The starting design is an antibody Fv set against the RBD domain of human Regulator of G-protein signaling 12, where it covers a stretch of strands, a loop and one side of a helix.

Target: KHCCIHLPDGTSCVVAVKAGFSIKDILSGLCERHGINGAAADLFLVGGDKPLVLHQDSSILESRDLRLEKR

Starting design: VH: EVQLVQSGAEVKKPGASVKVSCKASGYTFTDYWMHWVRQAPGQGLEWIGGINAKRGTTKYRRKFQGRVTMTADTSTSTVYMELSSLRSEDTAVYYCTRSGSGLRKNAFDYWGQGTLVTVSS VL: DVQVTQSPSSLSASVGDRVTITCRSSQSEDPFFIIPLLSWYLHKPGKAPQLLIYGDSNRASGVPDRFSGSGSGTDFTLTISSLQPEDFATYYCLQIYDSLSTFGQGTKVEIK

The predicted pose of the binder on its target:
Amino acid sequence: KHCCIHLPDGTSCVVAVKAGFSIKDILSGLCERHGINGAAADLFLVGGDKPLVLHQDSSILESRDLRLEKR
Amino acid sequence: EVQLVQSGAEVKKPGASVKVSCKASGYTFTDYWMHWVRQAPGQGLEWIGGINAKRGTTKYRRKFQGRVTMTADTSTSTVYMELSSLRSEDTAVYYCTRSGSGLRKNAFDYWGQGTLVTVSS
Amino acid sequence: DVQVTQSPSSLSASVGDRVTITCRSSQSEDPFFIIPLLSWYLHKPGKAPQLLIYGDSNRASGVPDRFSGSGSGTDFTLTISSLQPEDFATYYCLQIYDSLSTFGQGTKVEIK
């Protein structure tokens, strides 16, 4: 199970999603890997304008395209 | 119809540089990455790098870092790849190819016709 | 750098045969949840490469049903269920991992 996350620089990563890991866990990992301040970043569905709720389980992201944006 | 049209064949001496162009049509140029892939005689395909047409962000294979520069001109929908300090092993056919983003478009779906670059003394 | 090993390097087969080509990624577990995604290409001399399979198992538009992709993790397979004369070509897998792309070394399929 996986999703695709588009980073602010236009690159993208395919990311595993699993029950028991939160959306925050994914956001924090990507921010650390790419040198982004995770406390100042949000995830959005591509085409959406509302930040995802970080405590939700990451499995809801299966097969979705997301964008990571800096605040 | 998506088309990627590359500049013509080049003959270069060792130590020179070459700049190959790839003109895109039939789609929204800024929505896609452009990649360069080469094939030397008797060898397989080798990814060189790519450029985000909108942002200008580049990613290069480590072995080419320092010798390759990719640029994009959105006004002409054209990407350029310049390879410097040429060696005989850089003799190859060079292809441009595009990729979208996301799970369904993250592959090289359209390719240019190829540009033969020959490096010989 | 991630290495991608494709096997076999070449094979000979008859029309109607089932052909299987494998790719193996050297990528180990990623602590940041990032995983590789694999695609498959066909390449004939004098022509540009052609996308066959993307996202591990999805056929590209216009690709015949006889081509299928499978696998996950580090091991991936392209299967041609009934080889046709037009399938004589060299096949490549491409791994995309963290915005870097790596081709396998290729498999030349020769039709007897």

Numbering is sequential along each chain; antibody residues are marked heavy or light, and all others belong to the target. Heavy Trp33, heavy Arg55 and heavy Thr57 hold the turn from Pro8 to Thr11. CDR-L1 forms backbone hydrogen bonds with Val14 and Ala16 and leans on the helix, where light Asp30 and light Asp98 form salt bridges with Arg33. All structures and effects on binding are a prediction model's plausible guesses, not measurements.

The first variant changes heavy arginine 55 to tyrosine in CDR-H2 and light phenylalanine 33 to glycine in CDR-L1, and is predicted to bind much more tightly. Heavy Tyr55 gives up a hydrogen bond to the Pro8 backbone and lies against Asp9 and Gly10. Light Gly33 keeps the backbone bond to Ala16 but sheds the ring's contacts with Phe21, Asp25 and Ile26. Glycine may let the loop settle with less strain, though this pair cannot separate the two effects. The variant becomes the parent, the best design so far, on which further changes are made.

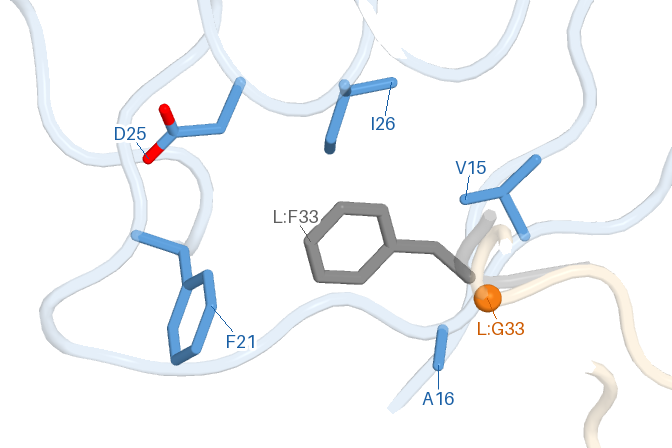
Light phenylalanine 33 (gray) to glycine (orange), with target Ala16, Phe21, Asp25 and Ile26 (blue). Each close-up shows one of several predicted models, with close polar atoms joined by dashes; the text goes by what most predictions agree on, which may be fewer bonds.

Changing heavy lysine 105 to arginine in CDR-H3 leaves predicted affinity about the same. Both side chains are positive and neither touches the target steadily, which probably explains the indifference. The parent stays.

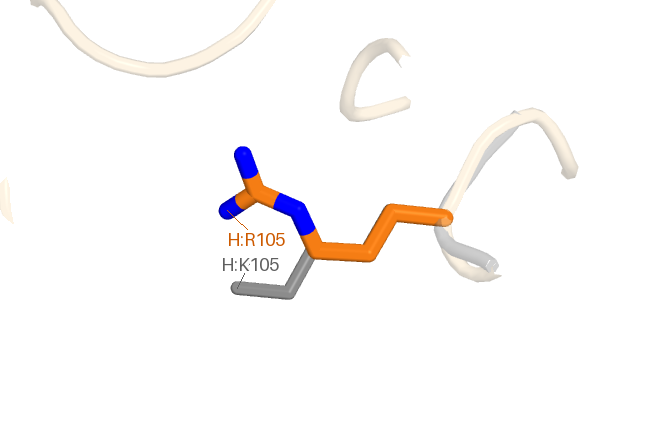
Heavy lysine 105 to arginine, with no target residue near enough to draw.

With heavy asparagine 106 changed to phenylalanine, also in CDR-H3, predicted binding is essentially unchanged. The ring covers Cys4, Ser12, Cys13 and Val14, where asparagine has no lasting contact. However, heavy Leu103 leaves Cys3 and Cys4, so the loop may simply trade one hydrophobic contact for another. The change is not kept.

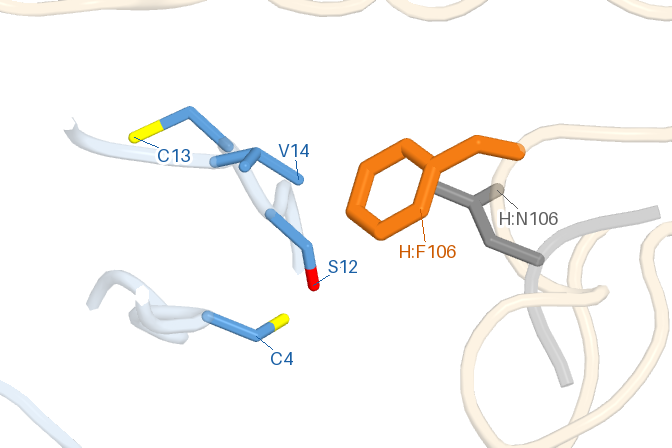
Heavy asparagine 106 to phenylalanine, with target Cys4, Ser12, Cys13 and Val14.

Heavy tryptophan 33 to glycine in CDR-H1, paired with heavy asparagine 52 to leucine in CDR-H2, has little effect on predicted affinity. Both original side chains hydrogen-bond to the Gly10 backbone, and both bonds disappear. Heavy Leu52 takes over the tryptophan's packing against Gly10 and Thr11, which may compensate. The parent is retained.

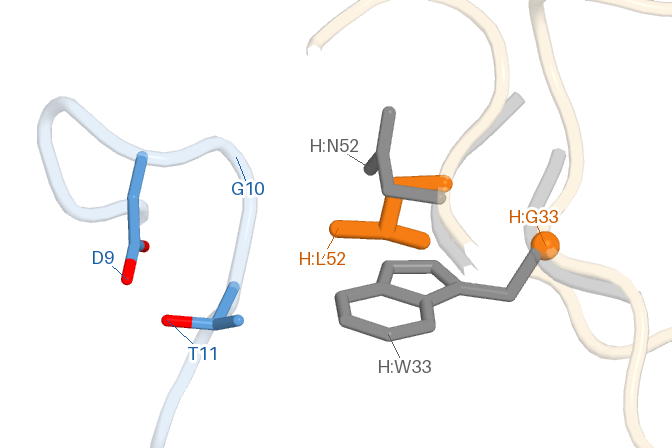
Heavy asparagine 52 to leucine and heavy tryptophan 33 to glycine, with target Asp9, Gly10 and Thr11.

A variant combining light glutamate 29 to phenylalanine, light phenylalanine 32 to tryptophan and light serine 99 to tyrosine is predicted to bind much more weakly. In CDR-L1, light Phe29 loses the salt bridge to Lys18, and light Trp32 exchanges contact with Glu32 for a hydrogen bond to the Gly29 backbone. In CDR-L3, light Tyr99 reaches beyond Thr11 to Leu7, Ser12, Cys13 and His34. The lost charge pair or the added bulk may outweigh these gains.

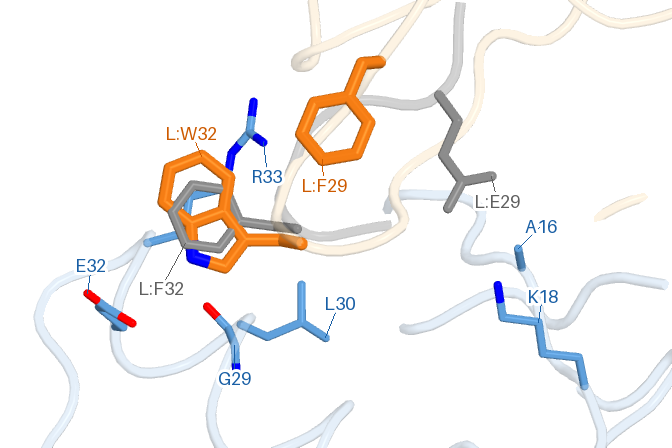
Light phenylalanine 32 to tryptophan and light glutamate 29 to phenylalanine, with target Lys18, Gly29, Glu32 and Arg33.

Together, heavy tryptophan 33 to isoleucine, heavy tyrosine 55 to serine and heavy glycine 102 to histidine are predicted to destabilize the complex greatly. The antibody cannot be placed reliably, so its new contacts are unknown. In the parent, the two rings cover Asp9 to Thr11, and heavy Gly102 in CDR-H3 grazes Cys4, His6, Ser12 and Asp65. Lost packing and crowding by histidine are both possible causes.

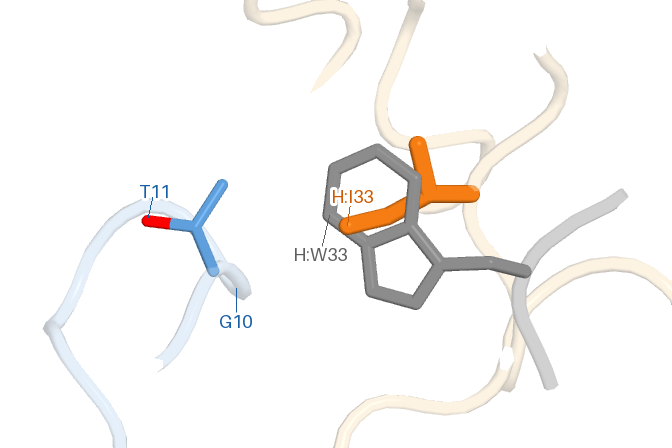
Heavy tryptophan 33 to isoleucine, with target Gly10 and Thr11.

When heavy threonine 57 in CDR-H2 changes to arginine and light phenylalanine 32 to aspartate, predicted affinity decreases sharply. The new residues form salt bridges with Asp9 and Arg33, respectively. Gone are the threonine's bond to the Asp9 backbone, the ring's cover over Gly29 and Glu32, and the hold of heavy Trp33 on Gly10. Charge pairs, which compete with water, seem a poor substitute here.

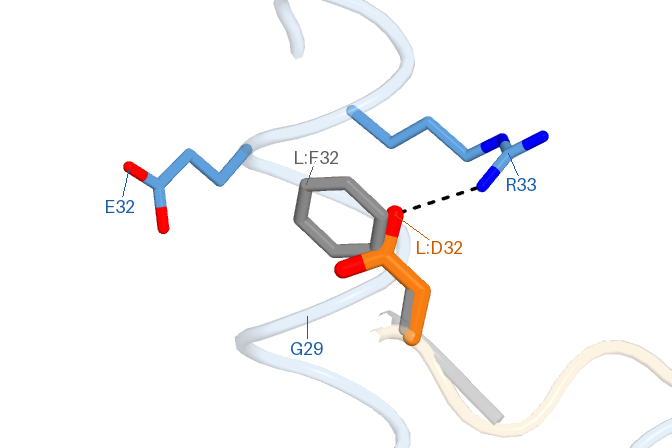
Light phenylalanine 32 to aspartate, with target Gly29, Glu32 and Arg33.

Changing heavy asparagine 52 to leucine, light leucine 37 to methionine in CDR-L1 and light tyrosine 97 to leucine in CDR-L3 is predicted to weaken binding. Light Met37 still meets Val14, and light Leu97, like the tyrosine, only brushes Arg33. Heavy Leu52 rests on Gly10 without a hydrogen bond, while heavy Trp33 loses Gly10 and Thr11. That loosening may matter, but it cannot be traced to one change.

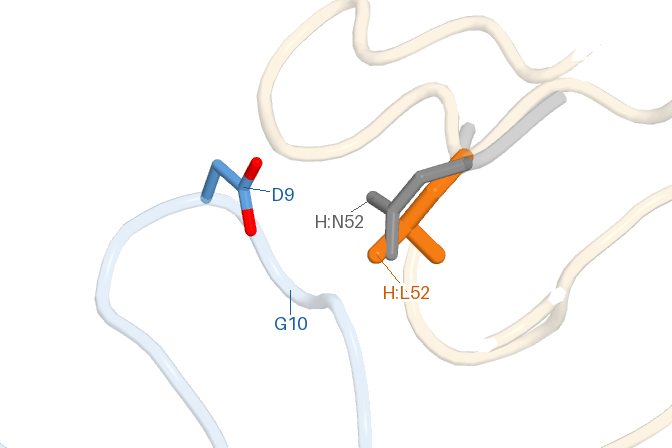
Heavy asparagine 52 to leucine, with target Asp9 and Gly10.

Light phenylalanine 32 to tyrosine makes no appreciable difference to predicted binding. Either ring lies across Gly29, Glu32 and Arg33, suggesting that the helix accepts a flat aromatic face and gains little from a hydroxyl. Phenylalanine stays.

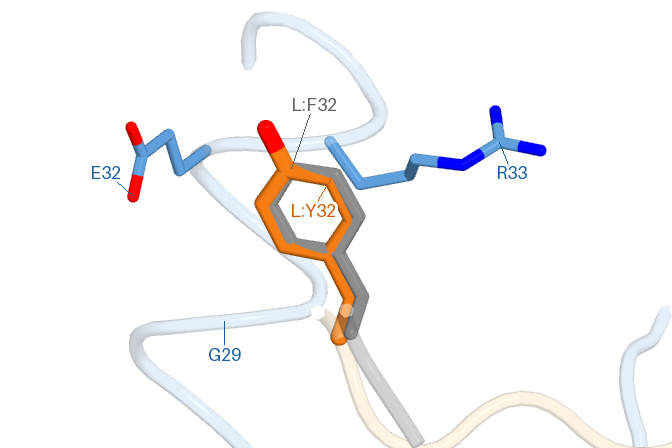
Light phenylalanine 32 to tyrosine, with target Gly29, Glu32 and Arg33.

With heavy serine 101 changed to glycine, heavy asparagine 106 to phenylalanine and light leucine 38 to isoleucine, predicted binding is weaker. The heavy Gly101 backbone bonds to Ser12, and heavy Phe106 again covers the strands. Light position 38 has no stable target contact in either form, but light Glu29 loses its salt bridge to Lys18. A more flexible CDR-H3 or a shifted CDR-L1 could be responsible.

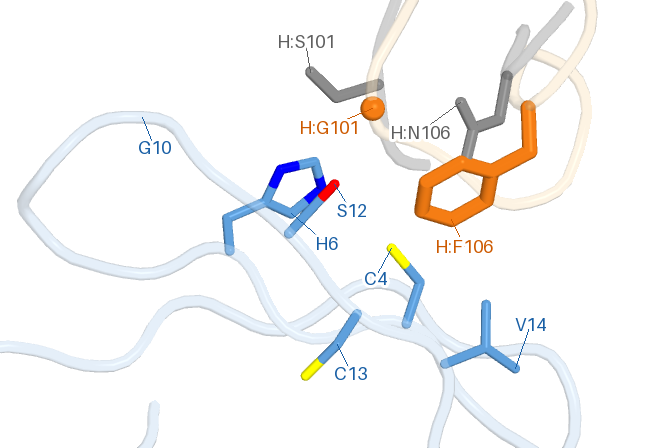
Heavy asparagine 106 to phenylalanine and heavy serine 101 to glycine, with target Cys4, His6, Ser12 and Val14.

Combining heavy asparagine 52 to leucine, heavy asparagine 106 to phenylalanine and light leucine 37 to methionine is predicted to strengthen binding slightly. Heavy Leu52 replaces a hydrogen bond with packing at Gly10, and heavy Phe106 covers Cys4 and Ser12 through Val14 as heavy Leu103 withdraws. Light Met37 stays on Val14, where its flexible, unbranched chain may fit better. All three changes pass into the new parent.

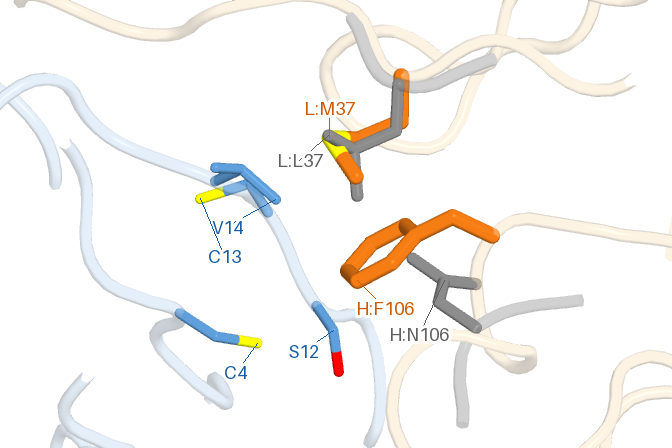
Heavy asparagine 106 to phenylalanine and light leucine 37 to methionine, with target Cys4, Ser12, Cys13 and Val14.

On changing heavy phenylalanine 106 to glutamine, predicted affinity decreases. The polar side chain only skims Cys4, Ser12 and Val14, and although heavy Leu103 moves back in, heavy Trp33 loses Gly10. Since adding the ring alone is neutral, the cost may reflect glutamine's own fit more than the missing ring.

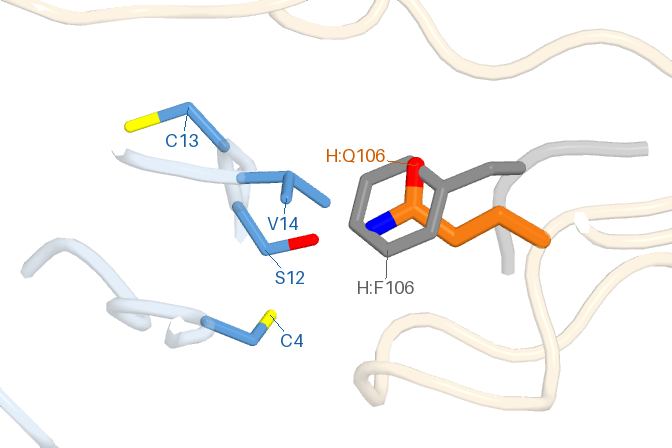
Heavy phenylalanine 106 to glutamine, with target Cys4, Ser12, Cys13 and Val14.

Returning heavy leucine 52 to asparagine and heavy phenylalanine 106 to asparagine leaves predicted binding level with the parent, which is kept. Heavy Asn52 recovers its bond to Gly10, and heavy Leu103 settles on His2, Cys3 and Cys4 as the ring's contacts vanish. Only light Met37 remains from the parent's three latest changes, suggesting that it supplies much of their small benefit.

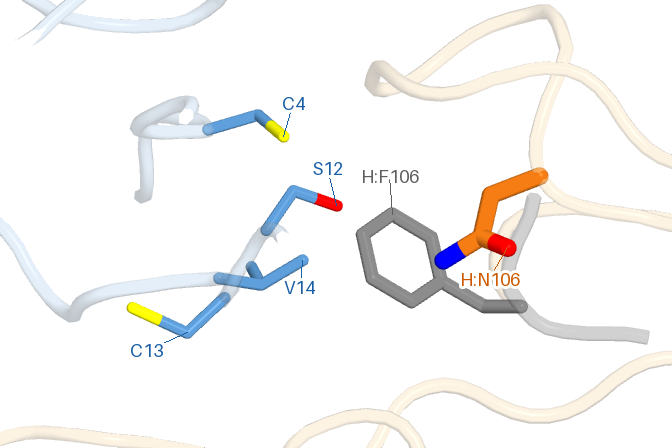
Heavy phenylalanine 106 to asparagine, with target Cys4, Ser12, Cys13 and Val14.

Heavy tyrosine 55 to arginine is predicted neither to stabilize nor to destabilize the complex appreciably. Arginine keeps contact with Asp9 but not Gly10, and heavy Lys59 gains a salt bridge to Asp9. Tyrosine stays, but this reversal points to light Gly33 as the likelier source of the first variant's large gain.

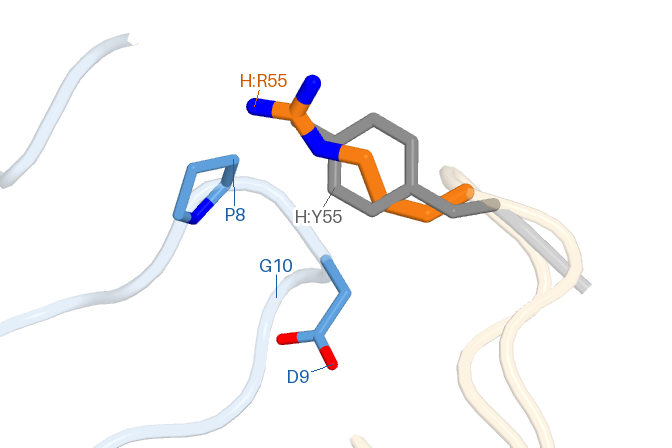
Heavy tyrosine 55 to arginine, with target Pro8, Asp9 and Gly10.

The variant changing heavy leucine 52 to lysine is predicted to bind more weakly. Lysine still lies against Gly10, and heavy Lys105 even gains contacts with Cys4, His6 and Asp65, so the contacts do not explain the result. Partly burying a charge against the turn may be costly.

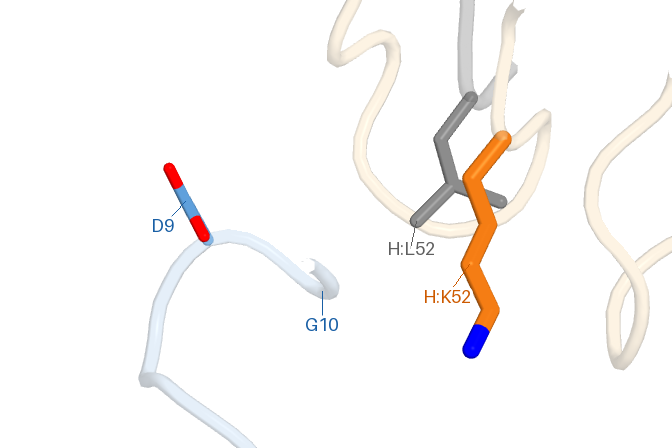
Heavy leucine 52 to lysine, with target Asp9 and Gly10.

Light methionine 37 to leucine, with light asparagine 58 to histidine in CDR-L2, is predicted to destabilize the complex. Light Leu37 still touches Val14, and neither residue at light position 58 engages the target. Light Glu29 regains Lys18, but light Asp30 and light Ile34 both lose Arg33. This fits a preference for methionine, although the histidine may contribute.

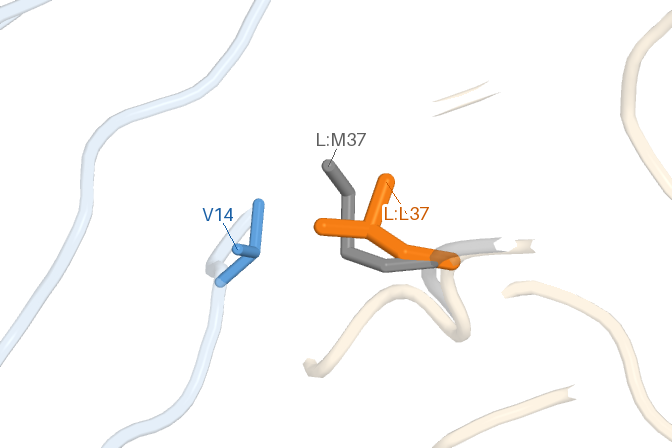
Light methionine 37 to leucine, with target Val14.

When light isoleucine 35 changes to leucine in CDR-L1, predicted affinity increases slightly. Leucine preserves the backbone bond to Val14 and the packing with His2 and Val14, and extends to Val15 and Ala16. Moving the branch away from the backbone probably lets the side chain lie more fully along the strand. The change is kept.

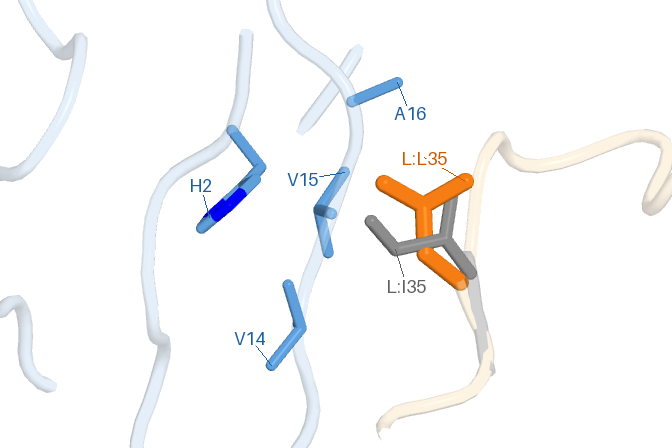
Light isoleucine 35 to leucine, with target His2, Val14, Val15 and Ala16.

This last variant is the best overall and is predicted to bind much more tightly than the starting design, with a confidently modelled interface. It carries heavy Leu52, heavy Tyr55, heavy Phe106, light Gly33, light Leu35 and light Met37.

Final design: VH: EVQLVQSGAEVKKPGASVKVSCKASGYTFTDYWMHWVRQAPGQGLEWIGGILAKYGTTKYRRKFQGRVTMTADTSTSTVYMELSSLRSEDTAVYYCTRSGSGLRKFAFDYWGQGTLVTVSS VL: DVQVTQSPSSLSASVGDRVTITCRSSQSEDPFGILPMLSWYLHKPGKAPQLLIYGDSNRASGVPDRFSGSGSGTDFTLTISSLQPEDFATYYCLQIYDSLSTFGQGTKVEIK

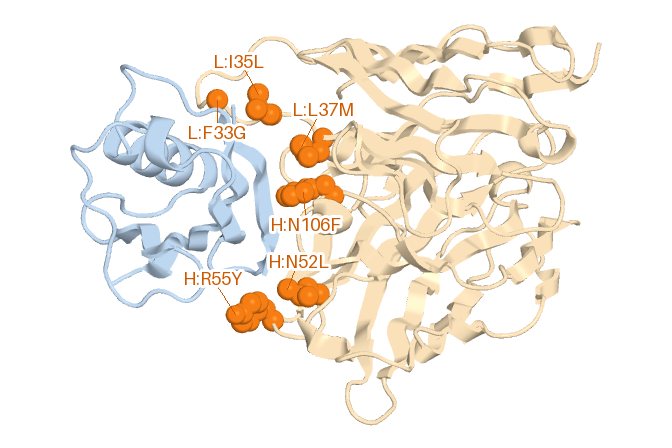
The final complex, with the target pale blue, the antibody pale orange and side chains that differ from the start as orange spheres.

The predictions favor a CDR-L1 whose backbone pairs with the target at Val14 and Ala16, with leucine at light 35 and, on less direct evidence, glycine at light 33 and methionine at light 37. At the helix, the best design keeps light Asp30 and light Asp98 paired with Arg33, and either phenylalanine or tyrosine suits light 32. At the turn, heavy Trp33 and heavy Thr57 bond to the target backbone, although losing the tryptophan is tolerated when leucine arrives at heavy 52. Heavy 52 accepts leucine or asparagine, heavy 55 tyrosine or arginine, and heavy 106 phenylalanine or asparagine.

The predictions disfavor lysine at heavy 52 and glutamine at heavy 106. As combinations, they also disfavor adding several bulky aromatics to the light loops, replacing heavy Thr57 and light Phe32 with charged residues, and removing both rings from the turn while enlarging heavy Gly102.